# Nanobody variants against an EexN family lipoprotein

The binder covers a mostly helical surface of an EexN family lipoprotein from Flavobacteriales. Tyrosines and aliphatic side chains on this surface lie among many acidic residues, with loops contributing at the edges.

Target sequence: MKFKLFSIFALAIFATSSCSDPDAWDDEKKQVLIDKCDTEIYDCDCYVKTTVEAFPKAQDYNKTLENESANADAVEAYYQKLDGCMTE

The binder is a 126-residue nanobody, which starts as: QVQLVESGGGLVQAGGSLRLSCAASGNTFGINVMGWYRQTPGSQRELVATILVVNRKAAGNTNYVDSVKGRFTISGDNAKNTVYLQMSSLKPEDTAVYYCNLGKKSIITGETDDYWGQGTQVTVSS

Backbone model:
């Protein structure tokens, strides 16, 4: 009789590298912030740090800034925090 | 939902001065580039001067077209949400319609939405 030993060990490799968390600031989402940062206005390390602190959930950043009129106070507060990151 | 209201145009002798004003209202938070363009009949609008305005505060990052450097100065009055173009040593070739522009940058998309004033005539006679 031949034993088929292939199937048991293939699934264990994927258990630790599951789906991206839409709330998390992973490296890919932080790279998007860096790419959109205007280096002539902001220190971009400060810009990323300030953004992550202001919006601990990455999806809240998008929700808030996509509708600035509905979120005017939060948007203004966020831009005021970014003033501390201005290069000049 | 940004409105720009221009004033200060008119007729002036060569060598004279004018100050243009552009008052902004509406959603003017965030990163904006405000400035002045000018146009003569049959030509495209020419950039004249720009200033960076962040959160209704002029940040001092200015640009000028070479033909106006040393003669024109762009500045802001943060209390009035207003940008000025001080024009000195005016020449007949400065005769044009001057338009205020506000380019509002979306921090999400990086795209700019442009808003324009109605234009104000500047006529420099020899």
């Amino acid at each position: 009789m031949k034993f088929k030993l292939f199937s048991i060990f293939a699934l264990a490799i994927f258990a630790t590298s599951s789906c991206s968390d839409p709330d998390a600031w992973d490296d890919e989402k932080k790279q998007v912030l860096i790419d959109k940062c205007d280096t002539e206005i902001y220190d971009c390390d400060c810009y990323v740090k300030t953004t992550v602190e202001a919006f601990p959930k990455a999806q809240d950043y998008n929700k808030t800034l996509e509708n600035e009129s509905a979120n005017a106070d939060a948007v203004e507060a966020y831009y005021q925090k970014l003033d501390g990151c201005m290069t000049e | 939902q940004v409105q720009l209201v221009e004033s200060g145009g008119g007729l002036v002798q060569a060598g004279g001065s004018l100050r243009l004003s552009c008052a902004a209202s509406g959603n003017t938070f965030g990163i904006n580039v405000m400035g002045w363009y000018r146009q003569t009949p049959g030509s495209q609008r020419e950039l004249v001067a720009t200033i960076l305005v962040v959160n209704r505060k002029a940040a001092g990052n200015t640009n000028y077209v070479d033909s106006v450097k040393g003669r024109f100065t762009i500045s802001g009055d943060n209390a009035k949400n207003t940008v000025y173009l001080q024009m000195s040593s005016l020449k007949p070739e400065d005769t044009a319609v001057y338009y205020c522009n506000l380019g509002k940058k979306s921090i999400i998309t990086g795209e700019t939405d442009d808003y324009w004033g109605q234009g104000t005539q500047v006529t420099v006679s020899s």

Numbering is sequential along each chain and follows no antibody scheme. All structures are models, and all effects on binding are predictions from scoring those models, not measurements. Each variant is compared with the parent sequence, the best design up to that point.

## Around the target's Y79 and D83

G30H/K57Y/K104H alters all three binding loops. In the parent, G30 grazes the target's Y79, while K57 and K104 form salt bridges with the target's D83 and E68. The variant ranks about level and is not kept. In a different pose, H30 lies against the target's L65 and Y79 and hydrogen-bonds to both and to E68. Y57 hydrogen-bonds to the target's D83, and H104 to its E66. These new contacts may simply offset the lost salt bridges.

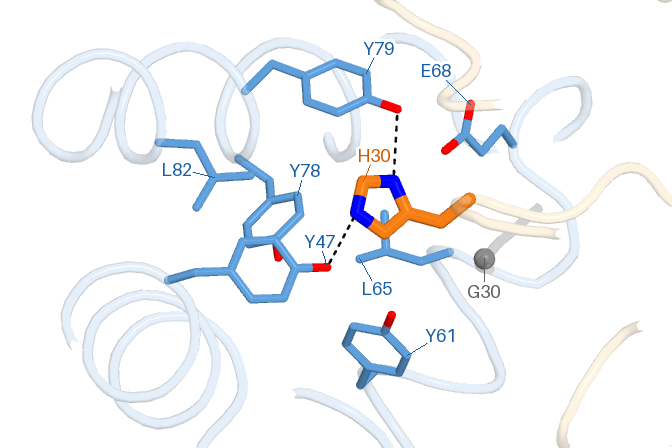
G30H near the target's L65, E68 and Y79, with the old binder laid onto the new pose, the old residue gray, the new one orange and target residues blue. The close-ups each come from a single predicted structure, whose polar contacts are dashed; the text counts only contacts that most of the models share.

N55L replaces a CDR2 asparagine that rests on the target's Y79 and hydrogen-bonds to that residue's backbone and to D83. The change is predicted to diminish binding, and the model finds no reliable pose. Leucine is similar in size but has no polar group, so the missing hydrogen bonds are a likely cause.

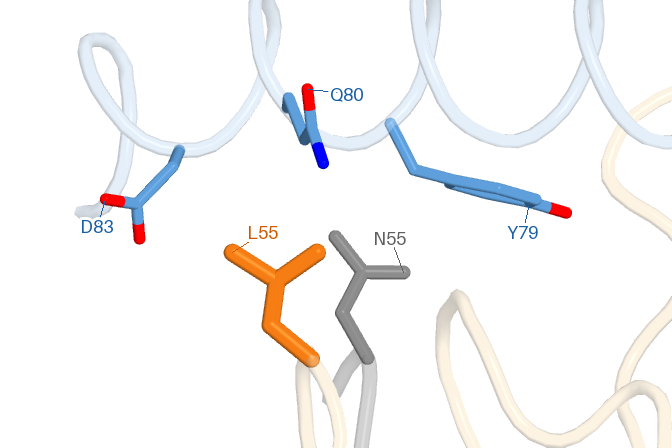
N55L beside the target's Y79, Q80 and D83.

## The rim at K36, E76 and M86

G110F adds a ring at a CDR3 position with no consistent target contact. It is predicted to be harmless but no improvement, so glycine stays. F110 leans on the target's K36, and the binder's F29 picks up the target's Y79. Added contact at this edge apparently counts for little.

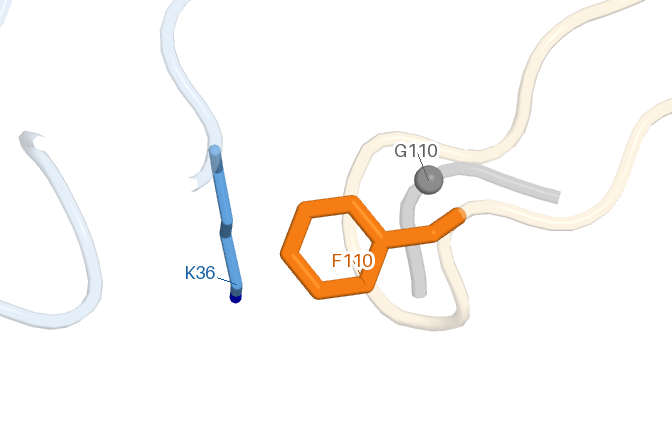
G110F next to the target's K36.

In CDR1, F29K removes a ring that lies against the target's E76. The calculation disfavors it, and its placement becomes uncertain. Lysine might seem a natural partner for glutamate, but a broad, flat side chain probably matters more here than opposite charge.

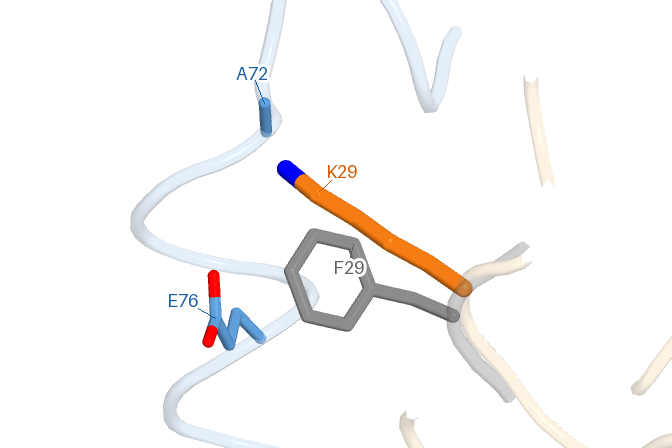
F29K with the target's A72 and E76.

V54P changes the CDR2 valine that touches the target's M86. This variant is inferior by the score and has no dependable pose. Proline restricts the backbone and removes its amide hydrogen, which could distort the loop just before the binder's N55.

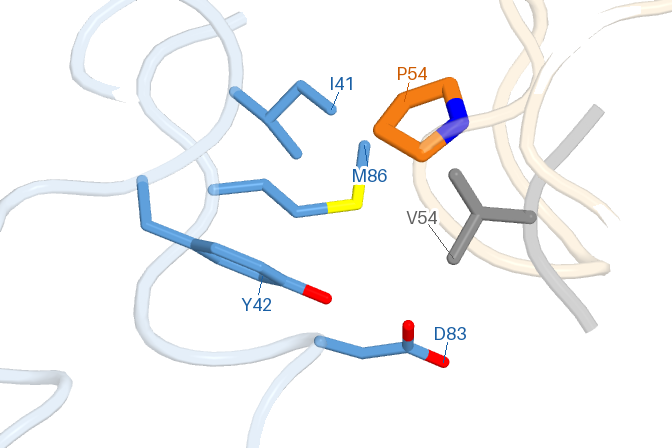
V54P laid onto the earlier design's pose, near the target's I41, Y42, D83 and M86.

## The hydrophobic center and the M86 edge

G30R/I31M/T109L changes two binder residues that only brush the target, G30 at Y79 and T109 at K36, along with I31, which sits against the target's I41 and Y42. The combination ranks lower, and the model cannot settle on a complex. Losing isoleucine's branched shape could loosen the hydrophobic fit, but no single change can be blamed.

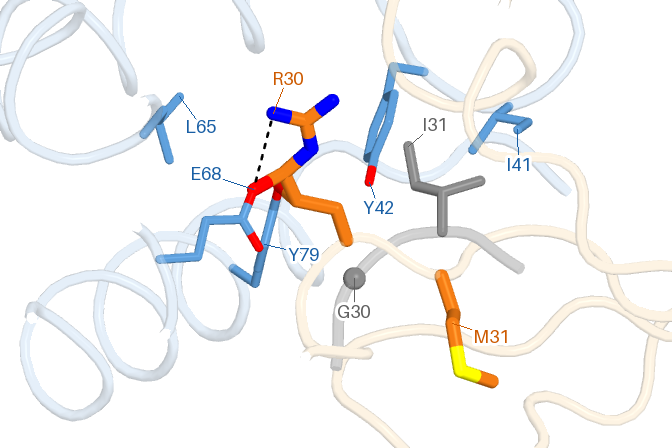
G30R and I31M near the target's I41, Y42, L65, E68 and Y79.

Next is G30Q/A59E/I107Y. The binder's G30 and A59 make marginal contact with the target's Y79 and M86, whereas I107 nestles among the target's Y47, L65 and Y79. The set is predicted to be harmful and yields no trustworthy pose. Tyrosine may crowd that pocket, or glutamate may be repelled by the acidic surface; this variant cannot separate the two.

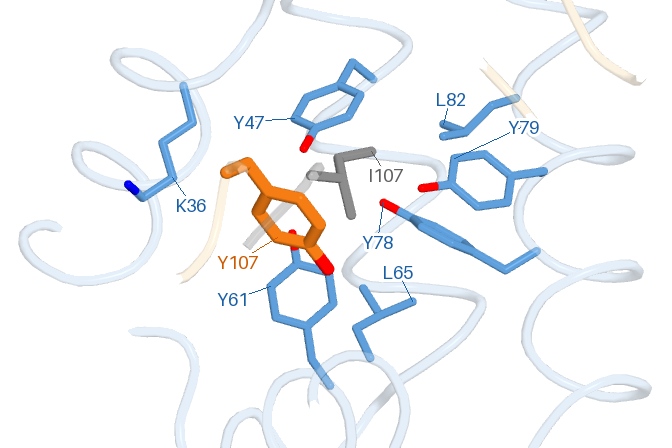
I107Y laid onto the earlier design's pose, among the target's Y47, Y61, L65, Y78, Y79 and L82.

V54K puts a long, charged side chain in place of the valine against the target's M86. It is disfavored by the calculation, with no well-defined pose. Together with the proline result, this suggests that the site prefers a compact nonpolar residue with an ordinary backbone, despite the acids nearby.

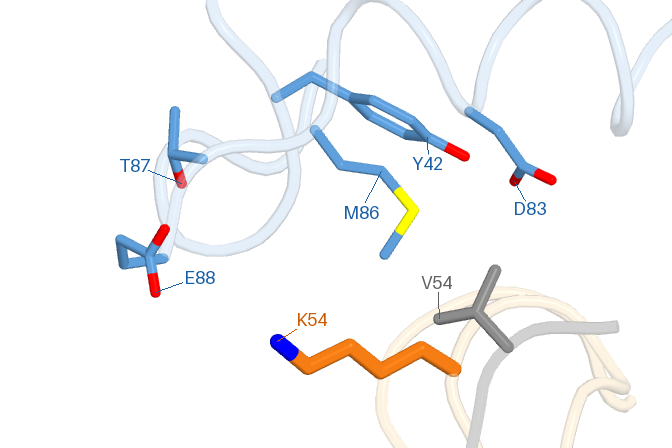
V54K near the target's Y42, D83, M86 and E88.

A59H enlarges a CDR2 alanine that only just reaches the target's M86. The change is predicted to boost binding and enters the parent sequence. H59 now rests against that methionine, its ring plausibly filling space that a methyl group leaves open.

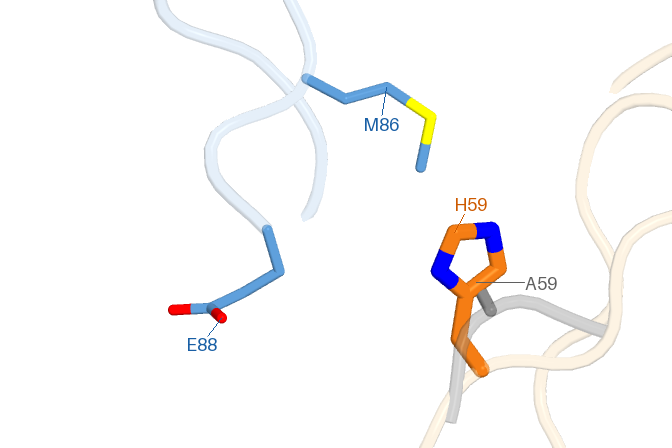
A59H beside the target's M86 and E88.

I107F introduces a ring where the binder's isoleucine meets the target's Y47, L65 and Y79. It ranks lower than the new parent and cannot be placed reliably. Since phenylalanine is also hydrophobic, size or shape is the likely difficulty.

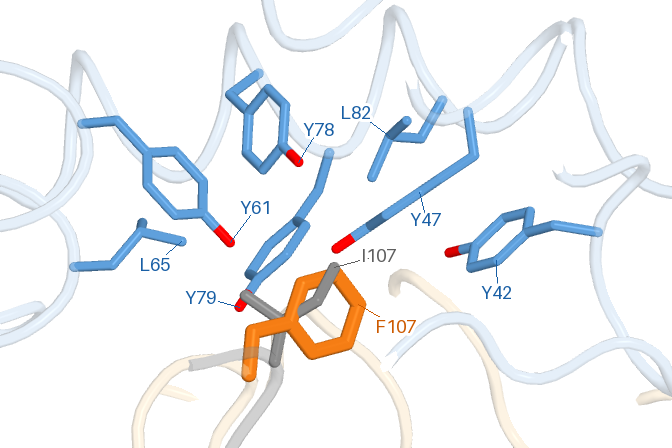
I107F among the target's Y42, Y47, Y61, L65, Y78 and Y79.

## Loops near E76, E68 and the tyrosine pocket

F29L/R56I/H59K changes three contacting binder residues. In this parent, F29 touches the target's E76 and Y79, R56 forms a salt bridge with E76, and H59 lies on M86. The variant is inferior by the score, and its pose is unresolved. It gives up two rings and an ion pair at once, and any of these losses could contribute.

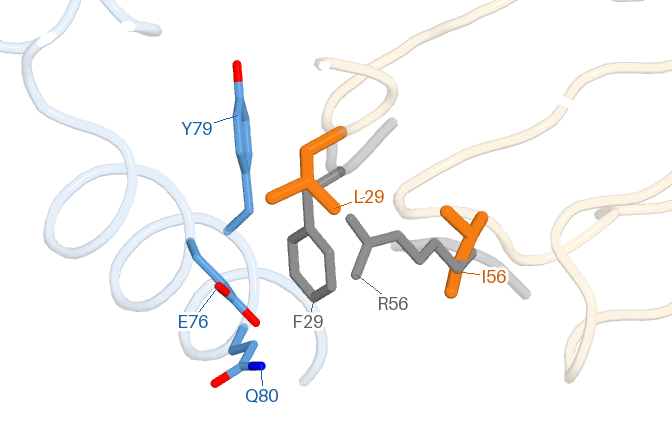
F29L and R56I near the target's E76, Y79 and Q80.

N27M replaces a CDR1 asparagine in glancing contact with the target's E68. The calculation favors it, and it is carried forward. M27 has no persistent target contact, although the binder's T109 gains a backbone hydrogen bond to the target's K36. The contacts do not clearly explain the gain, which may be indirect.

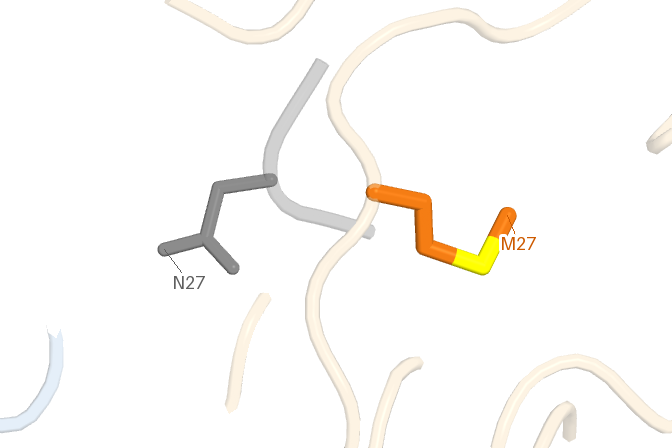
N27M with the old binder laid onto the new pose and no target residue close enough to be drawn.

I107W brings the largest side chain to the binder position enclosed by the target's Y47, L65 and Y79. It is predicted to diminish binding sharply, and no credible pose emerges. All three aromatics tried here rank lower, two of them as single changes, which suggests a pocket with little room beyond isoleucine.

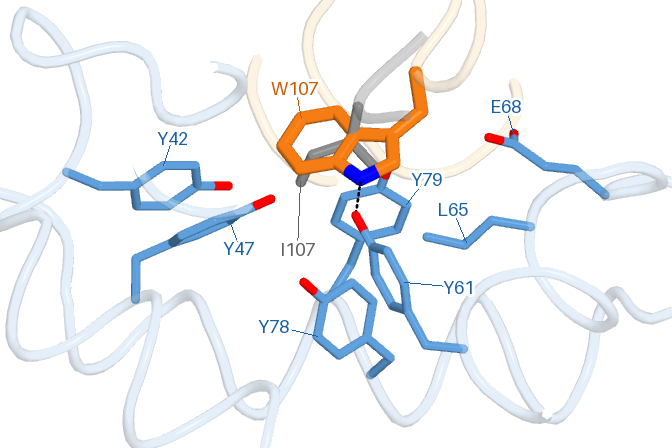
I107W among the target's Y42, Y47, Y61, L65, Y78 and Y79.

## The Y61–E66 helix and neighboring contacts

F29Y/R56G/I108Y spans all three loops. In the current parent, F29 lies against the target's E76, R56 only skims that glutamate, and I108 covers the target's Y61, N62 and L65. The variant is superior by the score and becomes the parent sequence.

Y29 spreads over the target's V75, E76 and Y79, while G56 makes no lasting contact. Y108 keeps the isoleucine's partners, extends to the target's E66, and hydrogen-bonds to N62 and, through the backbone, to K36. The binder's N55 gains the target's Q80, and I107 trades the target's L65 for Y42 and a backbone hydrogen bond with Y79. The binder's K104 loses its salt bridge and T109 its hydrogen bond. Broader coverage by the two tyrosines is a plausible explanation, but none of the three changes is tested alone.

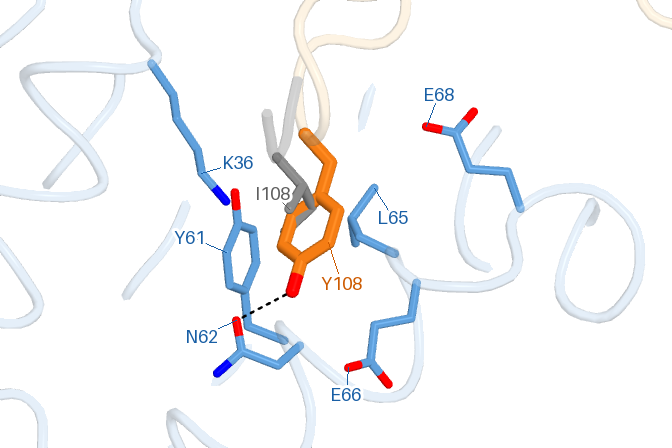
I108Y with the target's K36, Y61, N62, L65 and E66.

Y108E puts an acid in place of the tyrosine that spans the target's Y61, N62, L65 and E66 and bonds with K36. It is predicted to be strongly harmful. E108 forms a salt bridge with the target's K36, hydrogen-bonds to Y61 and still touches L65. However, it loses N62 and E66, and the binder's I107 loses the target's Y42. An ion pair seems a poor substitute for a large side chain covering this helix.

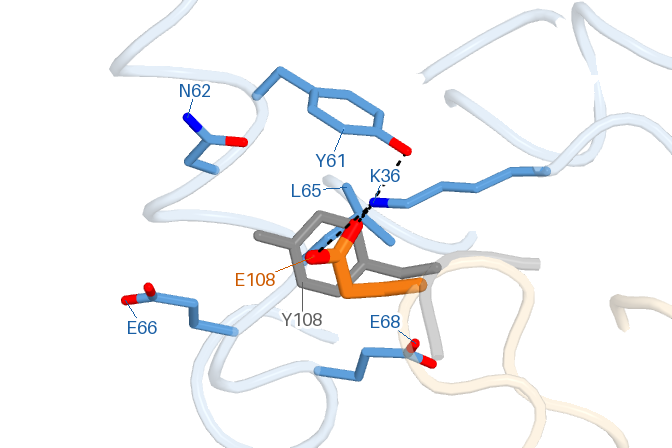
Y108E with the target's K36, Y61, N62, L65 and E66.

## The acids D83 and D38

N55G strips away a binder side chain that contacts the target's Y79, Q80 and D83, with hydrogen bonds to D83 and the Y79 backbone. The variant ranks lower. G55 scarcely reaches the target's D83, and although the binder's V54 gains the target's I41, H59 loses M86. Since leucine is also disfavored, the asparagine's hydrogen bonds probably help hold CDR2 in place.

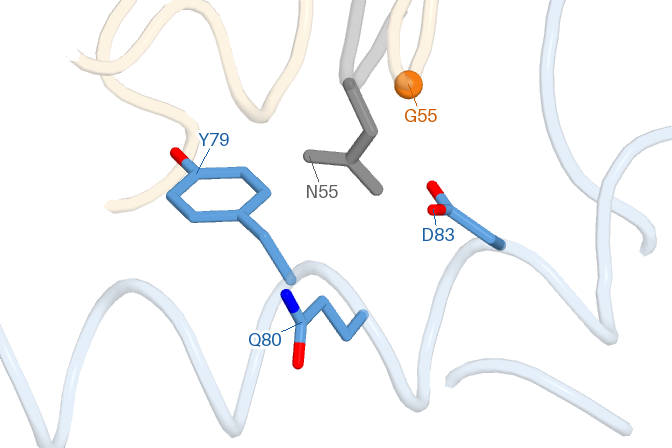
N55G beside the target's Y79, Q80 and D83.

K105R exchanges the CDR3 lysine that forms a salt bridge with the target's D38. The calculation finds little difference, and lysine is retained. R105 makes the same bridge, so either positive side chain appears to serve.

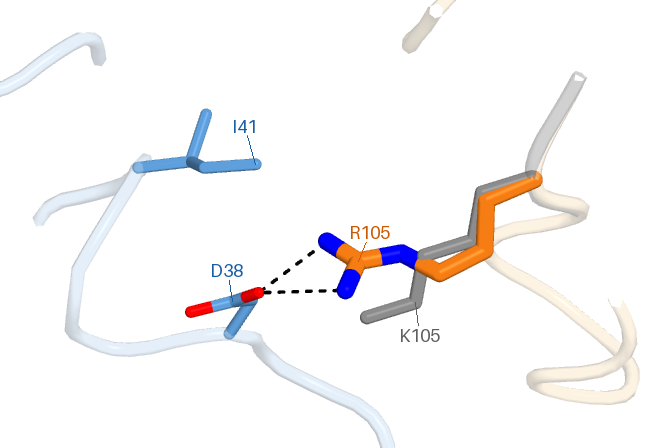
K105R near the target's D38 and I41.

## What this surface favors

The best design carries N27M/F29Y/R56G/A59H/I108Y. It ranks far higher than the starting nanobody, and its interface is modelled with confidence.

Final sequence: QVQLVESGGGLVQAGGSLRLSCAASGMTYGINVMGWYRQTPGSQRELVATILVVNGKAHGNTNYVDSVKGRFTISGDNAKNTVYLQMSSLKPEDTAVYYCNLGKKSIYTGETDDYWGQGTQVTVSS

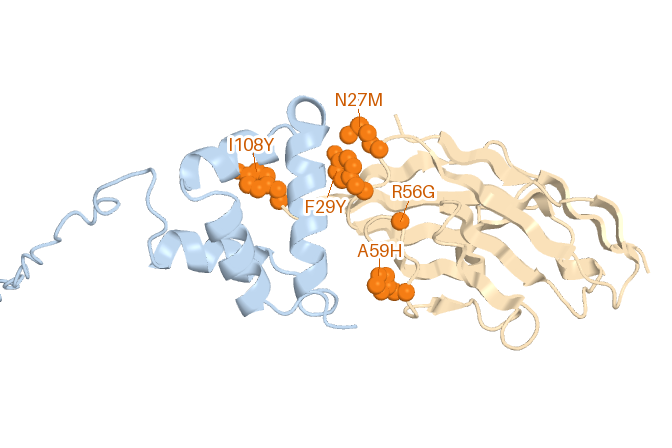
The whole final complex, with the target pale blue, the binder pale orange and the side chains that differ from the start as orange spheres.

The predictions favor isoleucine at binder position 107, among the target's Y42, Y47 and Y79, and asparagine at 55, bonding to the target's D83 and Y79 backbone. Rings suit the flanking positions: tyrosine at 108 along the target's Y61–E66 helix, tyrosine at 29 over its V75, E76 and Y79, and histidine at 59 against its M86. Of these, only the histidine's benefit is shown by a single change from the starting residue.

The binder's aliphatic I31, L52 and V54 cover the target's I41, Y42 and M86, though L52 is never varied and I31 only in combination. Either lysine or arginine at 105 can pair with the target's D38.

The calculations argue against aromatics at 107, leucine or glycine at 55, proline or lysine at 54, lysine at 29 and glutamate at 108. Although the target is acidic, the predictions favor close fit and well-placed hydrogen bonds over added positive charge.